Mutating a minibinder against a bacterial HTH arsR-type domain-containing protein

Target sequence: MIMDLLAHKDYLRILKAVQRKPMRFGEIQKELGLNPAQVDRAMKYLRKGLWVVPRVVPSEKGRLLVEYEIGKRGAAFLRSFKIFSDDASQHQAELGADAVAELQSLLQ

Starting binder, 85 residues: SEEEKKEVIKFIFRFGLTHLAKLDSEAAYNFLTKVKKDFVEDGDIEDVIDILEDLEEEAEKNGWDNSKVKKILKEFKSLVKKRLQ

Predicted starting complex, target first:
Amino acid sequence: MIMDLLAHKDYLRILKAVQRKPMRFGEIQKELGLNPAQVDRAMKYLRKGLWVVPRVVPSEKGRLLVEYEIGKRGAAFLRSFKIFSDDASQHQAELGADAVAELQSLLQ
Amino acid sequence: SEEEKKEVIKFIFRFGLTHLAKLDSEAAYNFLTKVKKDFVEDGDIEDVIDILEDLEEEAEKNGWDNSKVKKILKEFKSLVKKRLQ
Repeated sequence: MIMDLLAHKDYLRILKAVQRKPMRFGEIQKELGLNPAQVDRAMKYLRKGLWVVPRVVPSEKGRLLVEYEIGKRGAAFLRSFKIFSDDASQHQAELGADAVAELQSLLQ
Repeated sequence: SEEEKKEVIKFIFRFGLTHLAKLDSEAAYNFLTKVKKDFVEDGDIEDVIDILEDLEEEAEKNGWDNSKVKKILKEFKSLVKKRLQ
């Protein structure tokens, strides 16, 4: 469910990273500083919900590799949440600077 | 912890509704529409009801009378009623 995505910082971080470019498991670990168990749990969730989708690509040496790319659901959600957060940031006086900052921290 | 997750969810839900109500925000409306079913079905139903009642009071008190607030309140109330059946 989408609620787990919002409540887990590493799930959202992984989704954002995969949005920028397709990534292998090890690249996700390295770029985000996450251990294998963290990435495995997140990817099980993100794959099950179709937030990300795996793809098989050849390496330079002809070996087959698995990369993860953003799924349609993941891309649509991240766009909607970013637009929502950006709009909130433009209206800090009305919404409260502390509340806006708290919302923004969830996207870090 | 499960308690920390609940607090994040409550914050986002309450913040989103306030954002919509105060500013008639299309961005807040679109986001809430994507997540409304999850907030009602997976959330603590008493928290959901309390937040909706608080929003209604605030909207009436402050004159936040816009079509998006009216629509989202109807949709959330309908989902709450369905869950309580």

The site was mostly helical, comprising the target's N-terminal segment (M1 to H8), an aromatic patch (F77, F81, F84), and a stretch from D87 to L106 that mixed acidic and nonpolar residues. The binder covered it with helices 1 and 2 and the loop between them. All structures here were modelled, so every effect on binding is a prediction rather than a measurement. Each mutant was made from the baseline, meaning the best binder up to that point.

1. Carrying F to L at position 15, K to Y at 22 and N to S at 30, the binder was predicted to be far weaker than the starting baseline. L15 kept target L95, A99 and L103 but no longer reached F84, A88 or V100. Y22 lost the hydrogen bond to the target's E94 backbone, and S30 lost a faint contact with target S80. These losses could not be weighed separately.

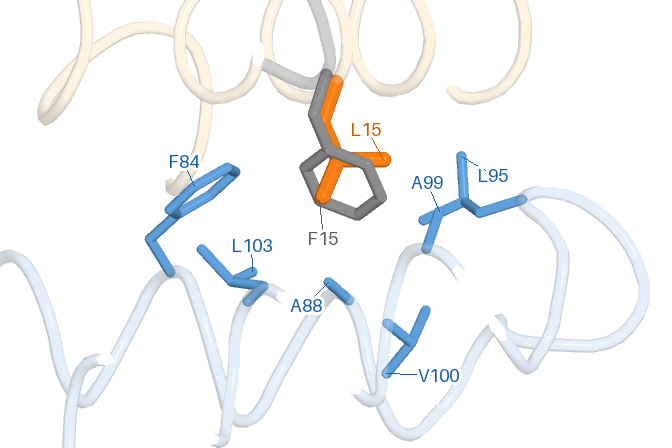
F to L at position 15, with the old side chain gray, the new one orange, and target residues including F84, L95 and L103 blue. Only one of the repeated predictions is pictured each time, with dashes for its possible hydrogen bonds; the text goes by what most predictions agree on, which may be fewer bonds.

2. With I to V at position 12 and D to E at 42, predicted binding went up. The smaller V12 only grazed target L6 and L106, where isoleucine had packed. E42 stayed against target M1 and added a salt bridge to R73, plausibly thanks to its extra methylene. This mutant became the baseline.

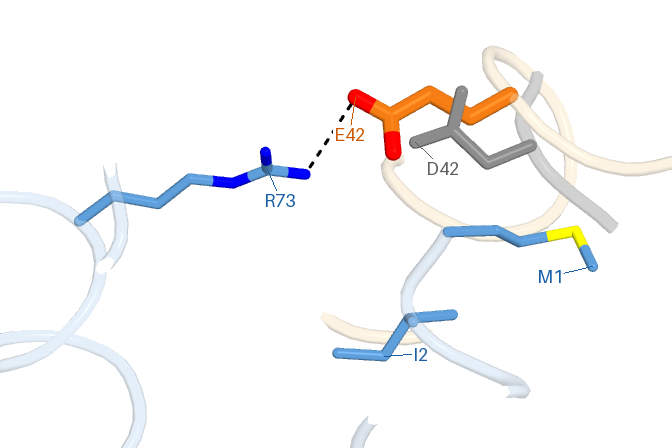
D to E at position 42 near target M1, I2 and R73, with the old binder laid onto the new pose.

3. Relative to the baseline, E to I at position 2, F to R at 11 and E to P at 42 greatly weakened the modelled association. R11 traded packing against target A99, E102 and L103 for a salt bridge to E102. P42 lost the bridge to target R73, and proline may also have strained helix 2. The binder's new I2 merely brushed target M3.

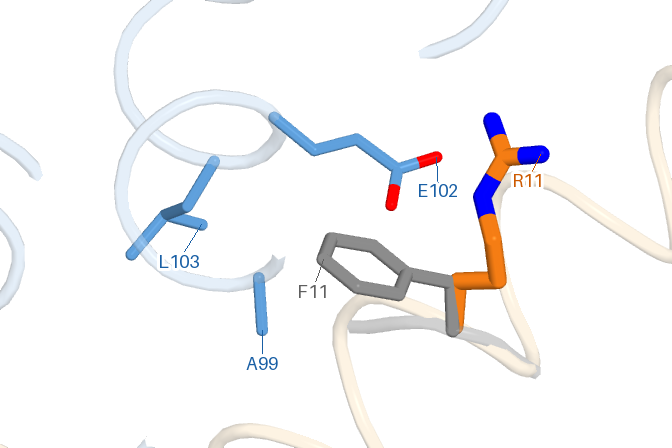
F to R at position 11 beside target A99, E102 and L103.

4. Introduced together, K to S at position 5 and D to Y at 47 badly compromised the predicted affinity. K5 had paired with target D4 and lain against A7 and H8, whereas serine scarcely reached A7. Y47, in helix 3, lost a marginal contact with target M3. Removing the long, positive side chain seemed the likelier cause.

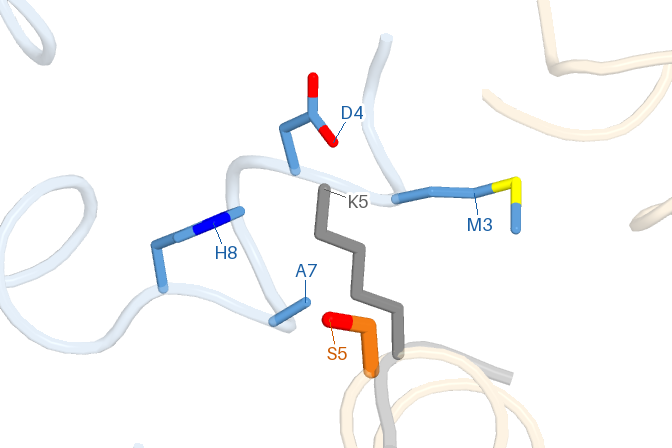
K to S at position 5 with target D4, A7 and H8.

5. The mutant carrying A to G at position 27 and V to I at 40 was expected to bind far more weakly. A27 had sat against target I83 and D87, while glycine only skimmed I83 and F84. Position 40 made no lasting target contact either way. Glycine may have cost both packing and helix stability, though I40 could have disturbed the binder internally.

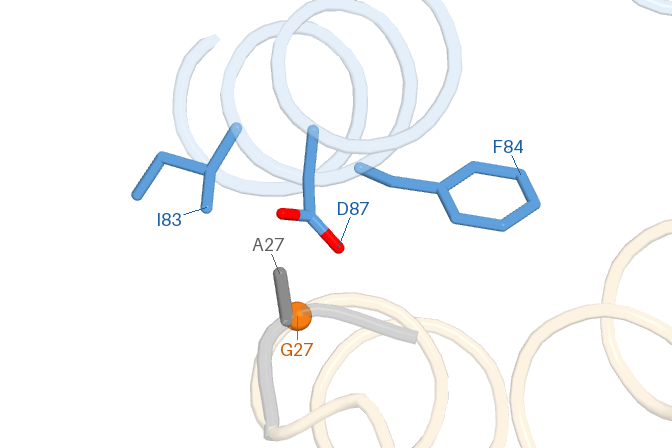
A to G at position 27 facing target I83, F84 and D87.

6. When K to E at position 5 and F to Q at 31 were applied, computed binding fell sharply. No reliable pose emerged, leaving only the old contacts to reason from. Glutamate would put a negative charge near target D4, and glutamine would remove the ring that had nestled among target F77, S80, F81 and F84.

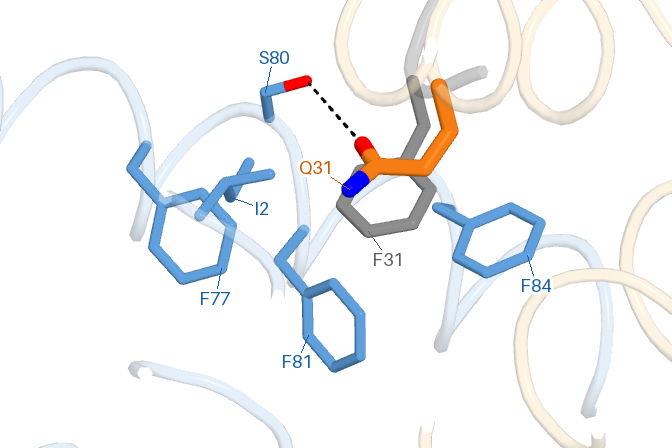
F to Q at position 31 among target F77, S80, F81 and F84.

7. Compared with the baseline, K to L at position 5 and E to S at 42 severely weakened the predicted association. The binder could not be placed with confidence. Both mutations removed charges that had formed salt bridges, to target D4 and R73 respectively, which may have loosened this end of the interface.

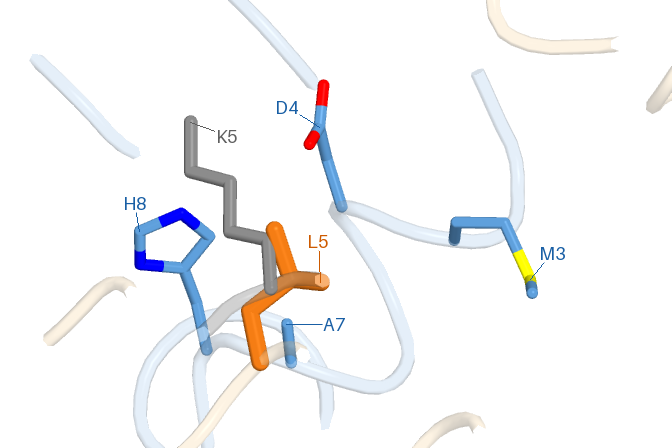
K to L at position 5 near target M3, D4, A7 and H8.

8. Introducing L to V at position 23 and D to E at 54 gave a much poorer computed affinity. L23 had touched target H91, E94 and L95, but valine kept only H91. Position 54 had no stable target contact before or after, and binder E42 lost its bridge to target R73. Valine's lower helix propensity may have contributed, but the contacts did not settle the cause.

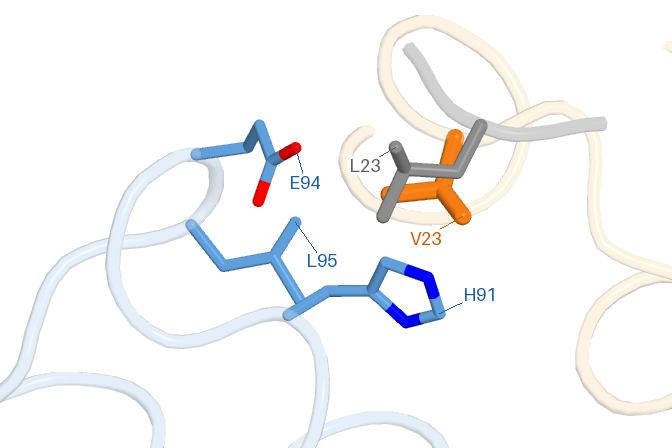
L to V at position 23 beside target H91, E94 and L95.

9. Carrying H to L at position 19 and A to M at 28, the binder was predicted to be much weaker, and its pose was uncertain. H19 had hydrogen-bonded to target D87 while packing against F84, A88 and L95. Leucine cannot make that bond, and methionine may have been too bulky where A28 had met target F84.

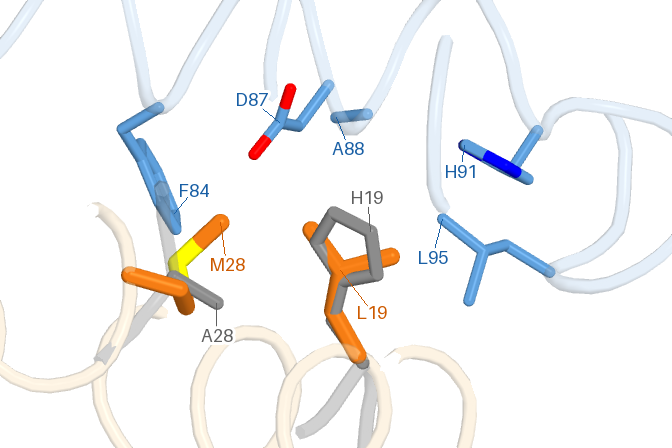
H to L at position 19 and A to M at 28 around target F84, D87, A88 and L95.

10. With K to R at position 5 and L to D at 23, predicted binding stayed about flat. R5 preserved the salt bridge to target D4 and the packing on A7. D23 kept target H91, lost L95 and sat near the like-charged E94, while binder K34 left target S80. New contacts may have compensated: binder V12 and F13 with target M3, and binder H19 with target H91. The baseline stood.

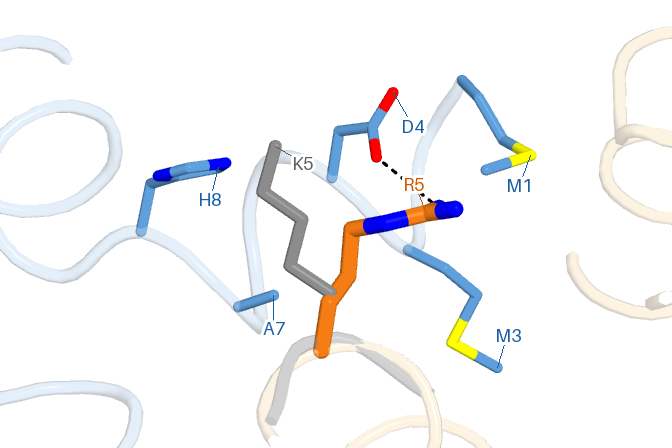
K to R at position 5 with target M3, D4, A7 and H8.

11. Relative to the baseline, F to T at position 31, K to F at 34 and V to I at 35 weakened the modelled association. T31 hydrogen-bonded to target S80 and kept F81 and F84, but lost F77. F34 moved from target S80 to W51, A76 and F77, and I35 packed against target I2 and F81. The added contacts perhaps failed to replace the ring at 31.

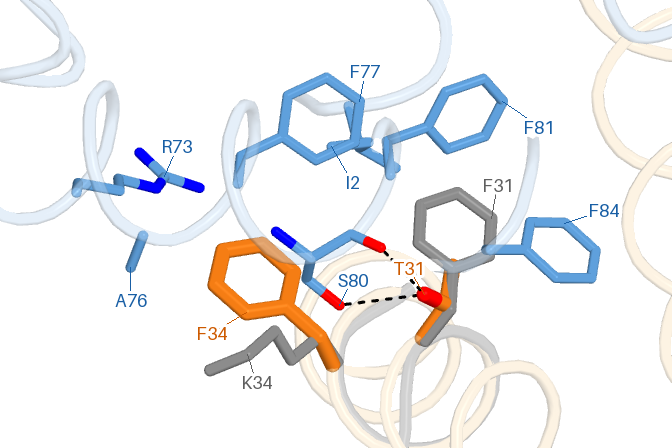
F to T at position 31 and K to F at 34 against target A76, F77, S80, F81 and F84.

12. Introduced into the binder, I to R at position 9 and K to Q at 34 heavily compromised the expected affinity. R9 kept target M3 and added a salt bridge to D4, while Q34 replaced packing on target S80 with a hydrogen bond. Binder D38 and E42 gained bonds to the target's I2 and M1 backbones, though E42 lost target R73. These mostly favorable-looking contacts did not explain the drop.

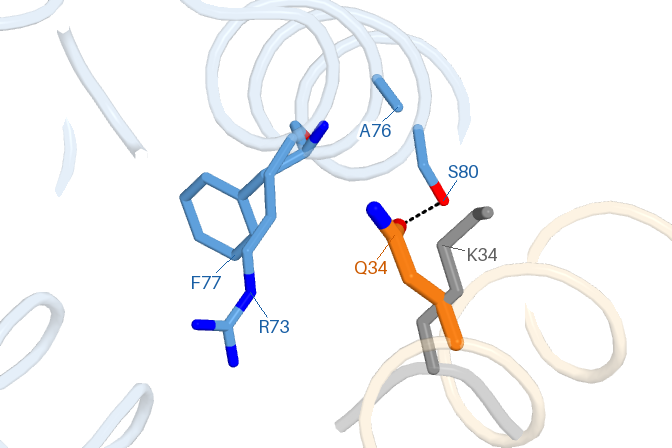
K to Q at position 34 near target A76, F77 and S80.

13. Carrying H to Q at position 19, K to Q at 34 and V to N at 35, the binder was predicted to be stronger. Q19 kept the hydrogen bond to target D87 and added one to the F84 backbone. Q34 bonded to target S80, and N35 packed against target I2, which valine had hardly touched. Binder I9 also reached I2, and E42 exchanged target R73 for packing and a backbone bond at I2. The flexible amides may have fitted these polar groups well, but none was tested alone. All three entered the baseline.

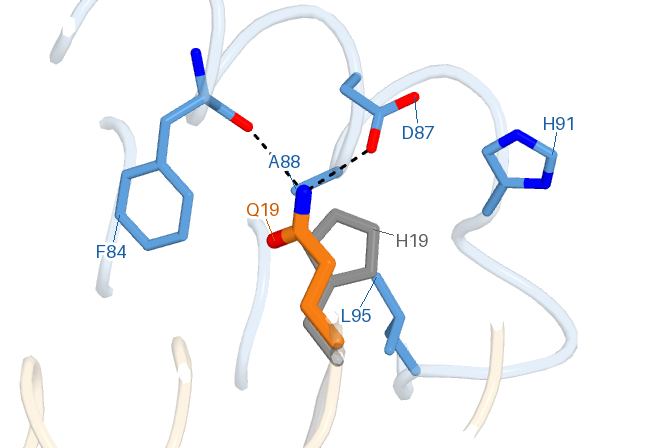
H to Q at position 19 among target F84, D87, A88 and L95.

14. When I to L at position 9 and F to L at 15 were applied, modelled binding rose. L9 kept target I2 and M3, L15 retained only target L95, A99 and L103, and binder N35 gained target F77. The contacts did not clearly explain the gain, though leucine does suit helices. L15 had also appeared in mutant 1, so that drop probably reflected its companions or background. Both mutations were kept.

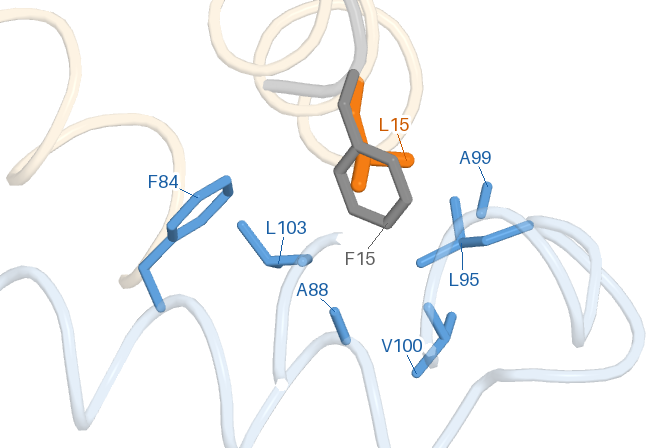
F to L at position 15 with target F84, A88, L95, A99, V100 and L103.

15. Against this baseline, L to E at position 9, F to D at 11 and E to A at 42 greatly weakened the predicted association, leaving no trustworthy pose. Acids replaced nonpolar side chains that had covered target I2, M3, A99 and L103, and D11 may have repelled target E102. Alanine could not reproduce E42's hydrogen bonds to the target's I2 and M3 backbones.

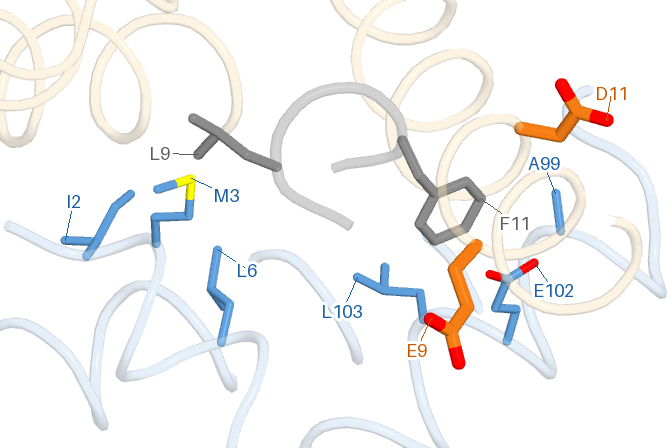
L to E at position 9 and F to D at 11, laid onto the earlier pose, near target I2, M3, E102 and L103.

16. Introducing K to F at position 5, S to H at 25 and Q to S at 34 gave a far lower computed affinity. The pose was again unreliable. The replaced residues had made a salt bridge to target D4 and hydrogen bonds to target D87 and S80 respectively, and disrupting any of these could have mattered.

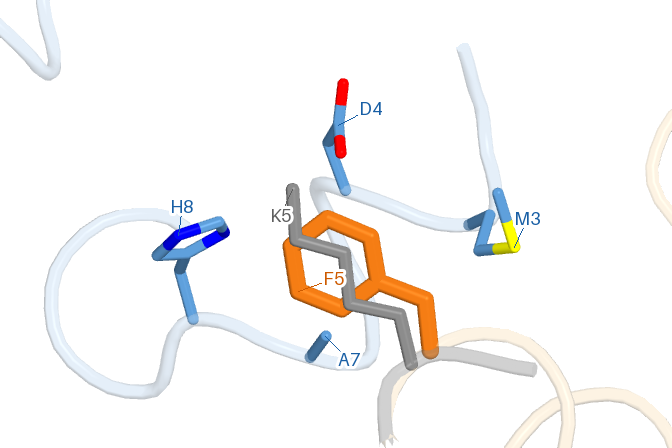
K to F at position 5 beside target M3, D4, A7 and H8.

The best design was mutant 14, predicted to bind far better than the start, with a confidently modelled interface. Its new residues were L9, V12, L15, Q19, Q34, N35 and E42.

Final sequence: SEEEKKEVLKFVFRLGLTQLAKLDSEAAYNFLTQNKKDFVEEGDIEDVIDILEDLEEEAEKNGWDNSKVKKILKEFKSLVKKRLQ

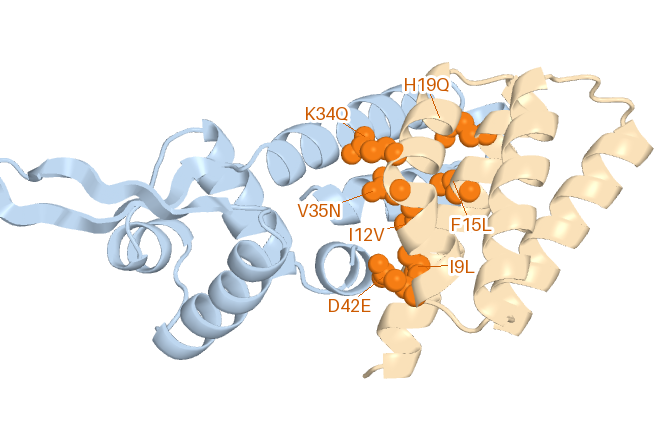
The final complex, with the target pale blue, the binder pale orange, and side chains that differ from the start as orange spheres.

For this target, the predictions favored a nonpolar face on binder helix 1: V8, L9 and V12 toward target I2, M3, L6 and L106, and F11 and L15 toward target A99 and L103. On helix 2 they favored an aromatic F31 against the target's phenylalanine patch, with small alanines at 27 and 28. Around that core, they favored a long positive residue at 5 for target D4, hydrogen-bond donors at 19 and 25 for target D87, glutamine at 34 for target S80, and glutamate at 42 for the target's N-terminal backbone. Because mutations always came in groups, the things to avoid are inferences: charges at binder positions 9 or 11, loss of the positive charge at 5, polar replacements at 31, and glycine or proline in helix 2.